# Side-chain replacements in a minibinder against a SAM domain-containing protein

A helical leucine, bordered by polar and charged residues, marked the site on this target, a SAM domain-containing protein from Boreoeutheria. A 63-residue minibinder was modelled against it. All structures and effects on binding described here came from computation, and none from experiment.

Target sequence: RRGAREVEKSESLPGADGTPFGCPPGSKEKPADPVEWTVMDVVKYFTEAGFTEQATAFQEQEIDGKSLLLMQRTDVLTGLSIRLGPALKIYEHHIKVLQQGHFEDDDPDGFLG

Starting binder: MRRRRRYRYKRVEIEFEVRTPGGELRFRVRVRVPEDLVEEARKLYKRMAERRAEQILEALRRR

Co-folded model of the target and the binder:
């Protein structure tokens, strides 16, 4: 087993304009379920949301959909090496919302924590 | 009786080590993670701690 981080060359060398025959990886719709998102899907999501600089931090930390669902508030605010203001917006408007769609066991939302 | 079939979250304590020029640092974090993703969580927190250690070292060099 070897380093399986081949995210640097996911597209073909001639780019997509060469042959749109077949489906290039990550060219169509990303999975609807965030848990299935790849690192590149996460990067595209935040880039489209206007966080292009912060999206780079997600790529460097290899944050895929599973990682988004794992991150706590403090992890987002302090763990990605991004500025606090953008980090709060990313957490409150995106990561928290995505997590709310996924956890449904006896989540401590109403738990006296 | 349908359930969302998402992950069951558990409170776990994840322990890992980060090497720094000053030695090894041990971290313990208490988090809620899906029990099927504890290994993924360990990897994630280790990477983030390593990144933070690099930030601290860089800040010390600046001052």
């Amino acid at each position: 087993r070897r380093g399986a981080r081949e995210v640097e060359k996911s597209e073909s060398l001639p780019g997509a304009d060469g042959t749109p025959f077949g489906c290039p990886p990550g060219s169509k719709e990303k999975p609807a379920d965030p848990v299935e998102w790849t690192v590149m899907d996460v990067v595209k999501y935040f880039t489209e949301a206007g966080f292009t600089e912060q999206a780079t931090a997600f790529q460097e930390q290899e944050i895929d959909g599973k990682s988004l669902l794992l991150m706590q508030r403090t992890d987002v605010l302090t763990g990605l090496s991004i500025r606090l203001g953008p980090a709060l917006k990313i957490y409150e408007h995106h990561i928290k919302v995505l997590q709310q769609g996924h956890f449904e066991d006896d989540d401590p939302d109403g738990f006296l924590g | 009786m349908r359930r969302r079939r998402r992950y069951r979250y558990k409170r776990v304590e994840i322990e890992f080590e980060v090497r720094t020029p000053g030695g090894e640092l041990r971290f313990r974090v208490r988090v809620r993670v899906p029990e099927d993703l504890v290994e993924e969580a360990r990897k994630l927190y280790k990477r983030m701690a390593e990144r933070r250690a690099e930030q601290i070292l860089e800040a010390l060099r600046r001052r």

That leucine, target L70, initially touched binder V33, P34, L37 and A41. The binder's first helix continued past target D75 and Q61, while its N-terminal loop and first strand lay by target V35 and F103. Every replacement was made in the binder, and each design was compared with the baseline, the best design up to that point.

## The strands and helix around target L70

Design 1 carried R4Y/R32F/R51M. R4, in a loop, had no steady contact. Strand residue R32 formed a salt bridge with target D105 and a backbone hydrogen bond to Q72, while helical R51 paired with target E60 and lay against Q61. The combination was predicted to be neutral, and the baseline stood. No reliable pose emerged, so the effect of removing these charges could not be traced.

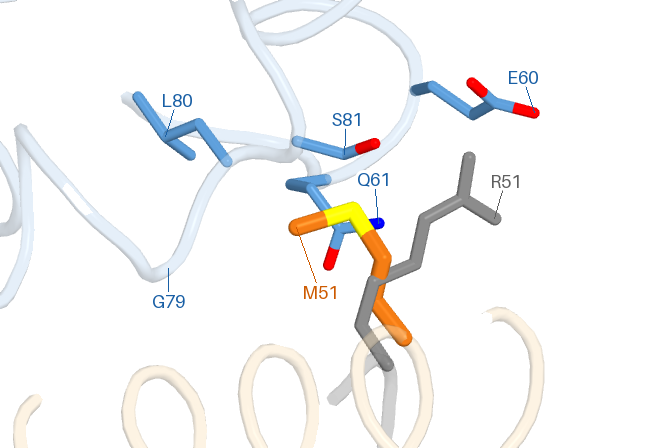
R51M near target E60 and Q61, with the old side chain in gray, the new one in orange and target residues in blue. Dashes in these pictures mark polar contacts in a single prediction; the text goes by what most predictions agree on, which may be fewer bonds.

Design 2, R32H/P34L, altered the same arginine and a strand proline that rested on target L70. Predicted binding was reduced, and the pair was dropped. The binder's placement was uncertain. Losing the proline's backbone constraint may have mattered, but its effect could not be separated from that of the histidine.

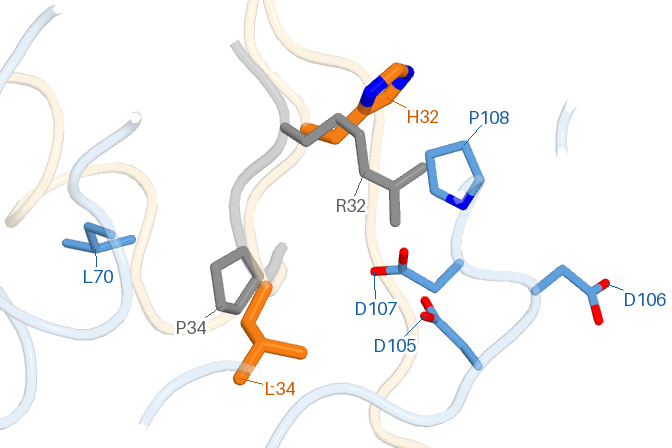
R32H/P34L, overlaid on the earlier pose, near target L70 and D105.

In design 3, Y9W/L37Y, the original strand tyrosine touched target F103, and the helical leucine touched target K66 and L70. The pair was predicted to be beneficial and became the baseline. The pose shifted, with W9 against F103 and Y37 against L70. Binder Y7 traded its contact with target V35 for a hydrogen bond to H102, and binder A41 drew away from L70. The larger rings may have covered more nonpolar surface, although neither was tested alone.

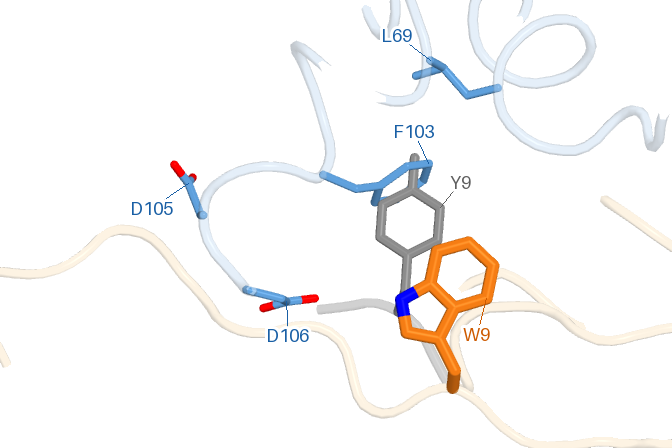
Y9W beside target F103, D105 and D106.

Design 4 introduced L44M/Y45I in the helix, where L44 met target S67 and Y45 both touched and hydrogen-bonded to target D75. These replacements were expected to reduce affinity and were not kept. No dependable pose was obtained. Isoleucine has no hydroxyl to offer an aspartate, which was one plausible cost.

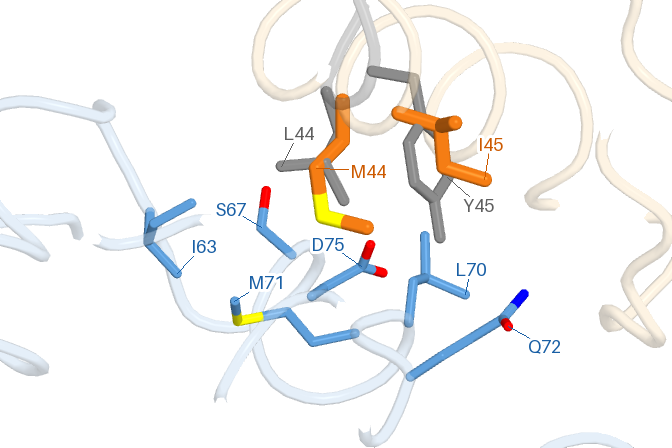
L44M/Y45I near target S67, M71 and D75.

Design 5, V31R/A41L, enlarged a strand valine that only grazed target Q72 and a helical alanine that scarcely reached target L70. Predicted binding was improved, and both were carried forward. R31 lay along Q72 and hydrogen-bonded to the L70 backbone, while L41 packed against L70. Binder W9 gained a hydrogen bond to the target D106 backbone, though binder V33 loosened from L70. The longer side chains probably bridged gaps left by the short ones.

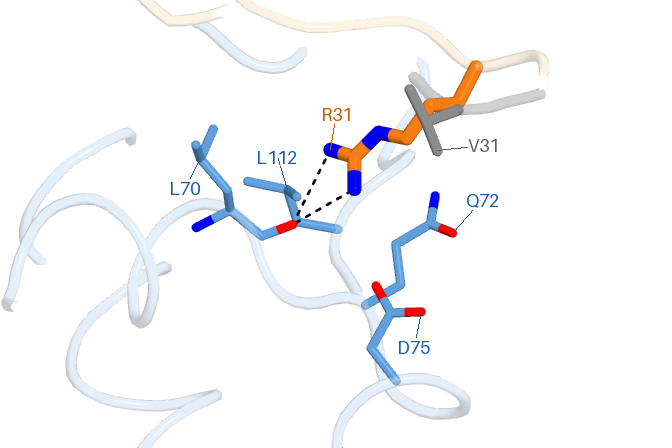
V31R among target L70, Q72, D75 and L112.

Design 6 combined V33Y/Y37I. V33, on the second strand, now made only marginal contact with target L70, whereas Y37 leaned on both K66 and L70. The pair was predicted to be strongly deleterious and was rejected. Without a trustworthy pose, the cause remained open. A ring at 33 might have crowded the interface, and β-branched isoleucine might have fitted the helix poorly.

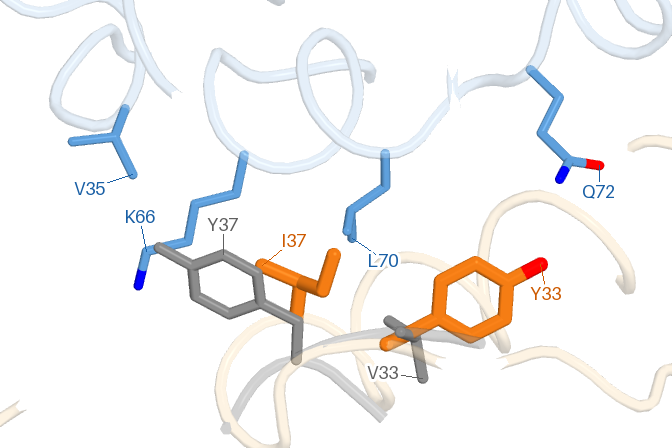
V33Y/Y37I, overlaid on the earlier pose, near target V35, K66, L70 and Q72.

## The N-terminal region and target H102 and F103

Design 7 carried R2Y/W9M/L41M. Loop residue R2 had no lasting partner, L41 touched target L70, and W9 contacted target F103, D106, D107 and L112. Predicted binding was essentially unchanged, so the baseline was retained. M9 touched only target F111, and M41 hardly reached L70. However, Y2 settled against target A32, D33 and P34, and binder R4 against target G101, H102 and F103. These loop contacts may have offset the lost packing.

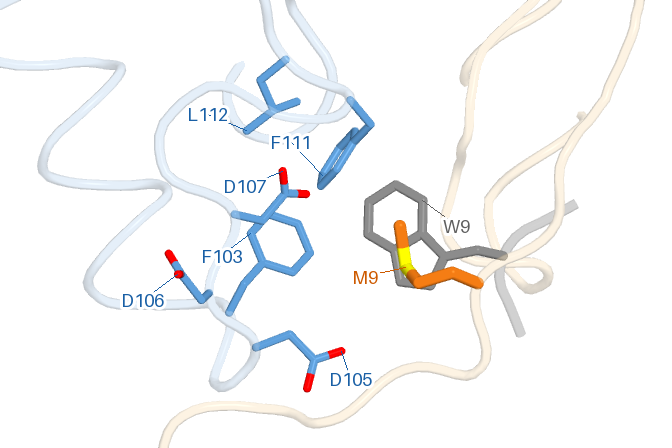
W9M near target F103, D106, F111 and L112.

In design 8, R5Y/E40R/M48H, loop residue R5 had paired with target D33 and touched H102. In the helix, E40 lay on target K66 and L70, close to the like charge of D64, and M48 lay on target D75 and G79. A large reduction in affinity was expected, and the set was discarded. The pose was unresolved. Possible costs included the lost salt bridge and a positive charge placed beside target K66.

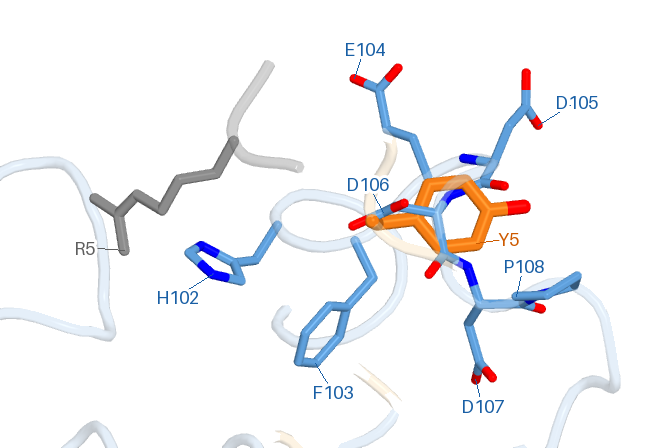
R5Y, overlaid on the earlier pose, near target H102, F103 and D106.

Design 9 tested Y7E/R32Q. Y7 packed against target H102 and F103 and hydrogen-bonded to H102 and D106, while R32 now paired with target D109 and touched F111. The design was predicted to be deleterious and was set aside. Neither new residue held a steady contact, and fresh interactions elsewhere, including a salt bridge from binder R6 to target D105, did not compensate. Exchanging an aromatic ring for a negative charge near this acidic target segment was a likely liability.

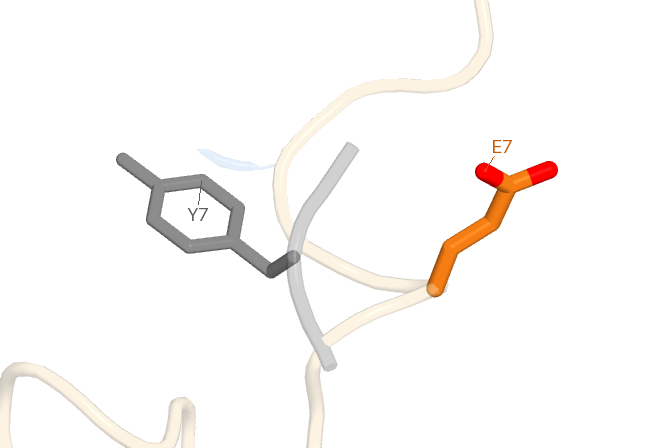
Y7E, with the earlier binder overlaid on the new pose and no target residue close enough to be drawn.

## The helix along target E60, L70 and T78

Design 10, Y37M/R51K, replaced the tyrosine on target K66 and L70 and the arginine that engaged target E60 and Q61. It was expected to enhance affinity and became the baseline. M37 kept contact with L70 and K51 with Q61. Binder W9 additionally reached target F111, while binder R5 lost its salt bridge to D33. Flexible methionine may have fitted L70 more easily, but the contacts did not clearly explain the gain.

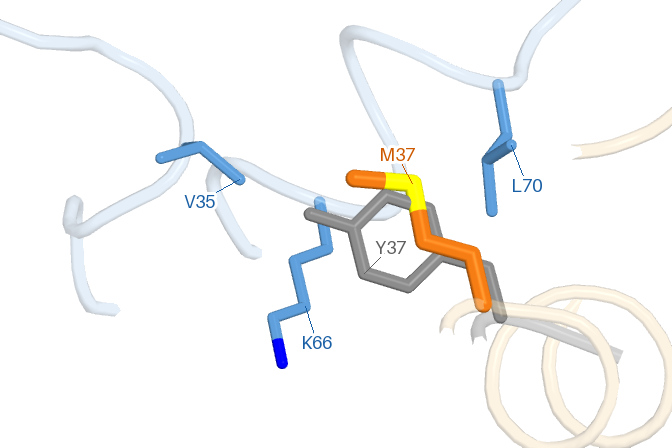
Y37M beside target V35, K66 and L70.

Design 11 made three helical replacements, L41I/M48A/Q55A. L41 rested on target L70, M48 covered target D75 and G79, and Q55 hydrogen-bonded to target S81. Predicted binding was reduced, and none was retained. I41 still touched L70, but both alanines were left with only glancing contacts, and binder R52 lost its hydrogen bond to the target T78 backbone. Shortening M48 probably left part of the surface uncovered.

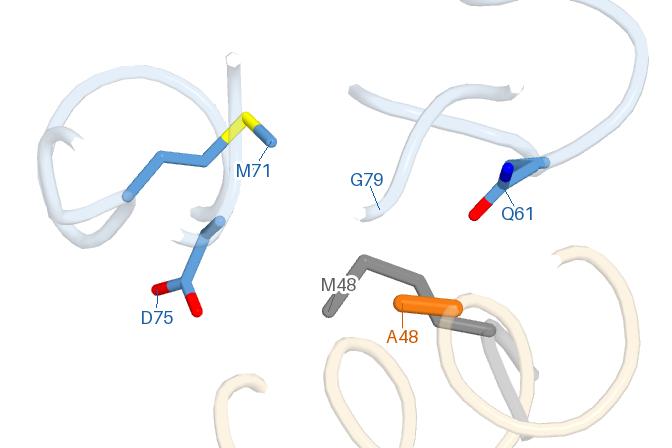
M48A near target Q61, M71, D75 and G79.

Design 12 paired V33E/R52L, replacing the valine at the edge of target L70 and the helical arginine bonded to the target T78 backbone. The baseline stayed, as the pair was predicted to be strongly deleterious. No convincing pose was found. Leucine's side chain could not donate that hydrogen bond, and glutamate may have been poorly suited to the nonpolar surroundings of L70.

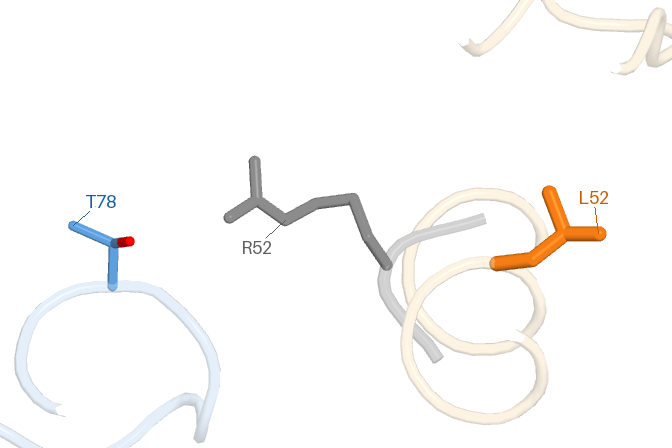
R52L, overlaid on the earlier pose, near target T78.

## The loops and the acidic margins of the site

Design 13 carried G22L/R32F. G22 sat in a loop with no persistent contact, and R32 formed a salt bridge with target D109. The pair was predicted to be beneficial and was adopted. Neither new side chain steadily touched the target, although binder V33 regained its packing against L70. The contacts offered little explanation, and an effect on the binder's own conformation was possible. R32F had also appeared in neutral design 1, so the predictions did not require a salt bridge here.

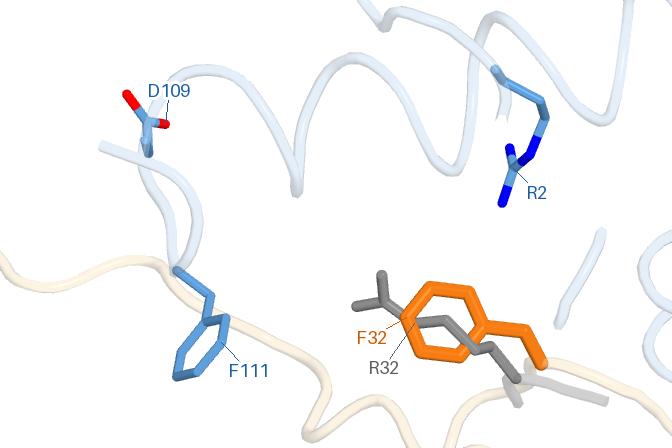
R32F near target R2, D109 and F111.

Design 14 introduced R6K/R47I. Loop residue R6 paired with target D33 and made a backbone hydrogen bond to D106, while helical R47 hydrogen-bonded to the backbone of target Q61 and E62. The replacements were expected to reduce affinity and were dropped. K6 kept the backbone bond but not the salt bridge, and I47 merely brushed Q61. Binder R31 also lost a salt bridge to target D75. Arginine's reach and multiple hydrogen-bond donors probably suited these acidic margins better.

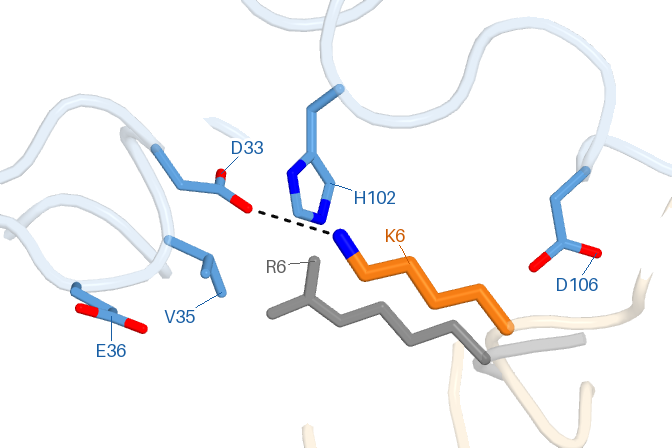
R6K near target D33, H102 and D106.

Design 15, R6Y/E40F/L41Y, placed aromatic rings at the arginine paired with target D33, the glutamate on target K66 and L70, and the leucine on L70. Predicted binding was sharply reduced, and the design was rejected. Its pose could not be assigned with confidence. Adjacent rings may have overfilled the space around L70, and tyrosine could not reproduce the salt bridge.

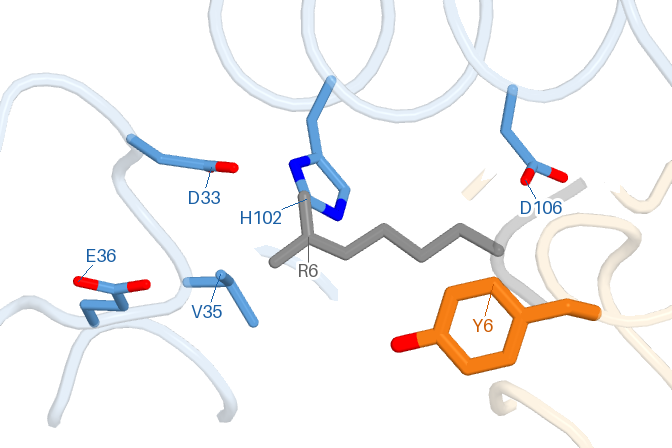
R6Y, overlaid on the earlier pose, near target D33, H102 and D106.

Design 16 combined R5G/E40T/Q55L. By then R5 only skimmed target D106, E40 still sat near target D64 while touching K66 and L70, and Q55 hydrogen-bonded to target S81. Predicted binding was improved, making this the baseline. T40 packed against K66, S67 and L70, whereas G5 had no steady contact and L55 barely met S81. Binder R4 gained a salt bridge to target D105, and binder W9 and R31 both engaged target L112. Relief of repulsion from D64 with a compact side chain plausibly contributed, though it was not isolated.

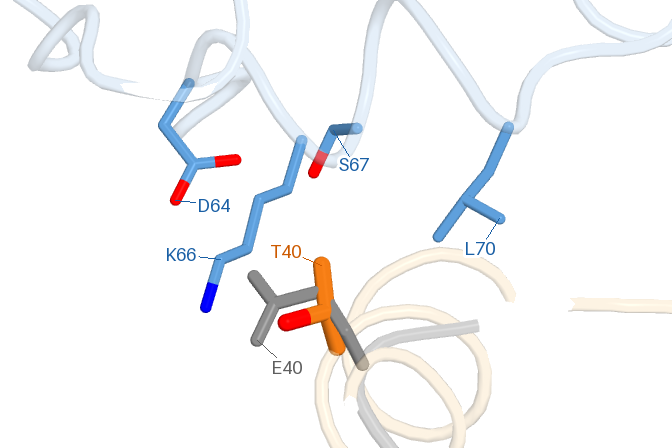
E40T among target D64, K66, S67 and L70.

Design 17 carried R31E/D36E/M48L. R31 hydrogen-bonded to the backbone of target L70 and L112 and lay along Q72. Helical D36 grazed target K66, and M48 covered target D75 and G79. The set was predicted to be strongly deleterious and was not kept. L48 preserved those contacts, E36 had no stable partner, and E31 lost both hydrogen bonds and barely reached Q72. Charge reversal at 31 was the likeliest cause, since a carboxylate cannot donate hydrogen bonds to backbone carbonyls.

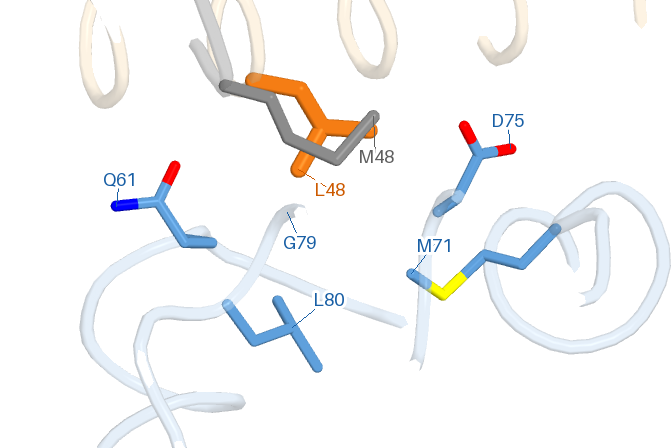
M48L near target Q61, M71, D75 and G79.

## The assembled interface

Design 16 was the best overall, with a confidently modelled interface and predicted binding greatly improved over the start. It differed from the starting binder by R5G/Y9W/G22L/V31R/R32F/L37M/E40T/A41L/R51K/Q55L.

Final binder: MRRRGRYRWKRVEIEFEVRTPLGELRFRVRRFVPEDMVETLRKLYKRMAEKRAELILEALRRR

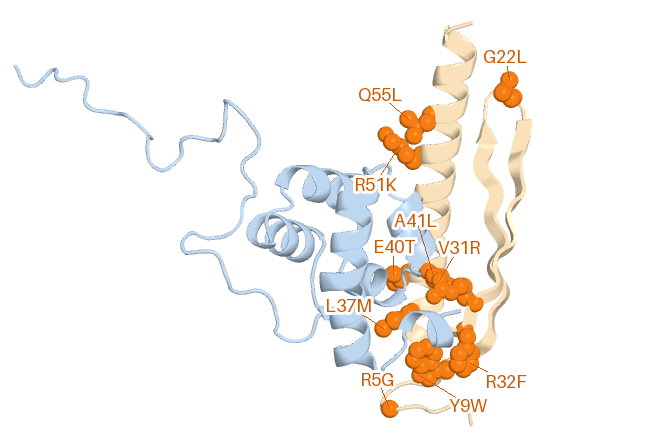
The final complex, with the target in pale blue, the binder in pale orange and side chains that differ from the start as orange spheres.

Because replacements were made in groups, preferences at single positions remained inferences. The predictions favored surrounding target L70 with moderately sized, uncharged side chains, namely binder V33, M37, T40 and L41. They also favored aromatic residues at binder positions 7 and 9, with Y7 against target H102 and F103, and W9 against target F103, F111 and L112. Further along the helix, Y45 supplied a hydrogen bond to target D75, and the long side chain of M48 covered D75 and G79.

Around this packing, the predictions favored long, basic side chains. Binder R31 bonded to the backbone of target L70 and L112, and R52 to that of T78. Binder R4, R6, R47 and K51 paired with target D105, D33, E62 and E60, respectively. The features to avoid, each seen in designs with reduced predicted binding, were glutamate at binder positions 7, 31 or 33, rings at 33, 40 or 41, truncation at 48, and loss of the hydrogen-bond donors at 45, 47 or 52.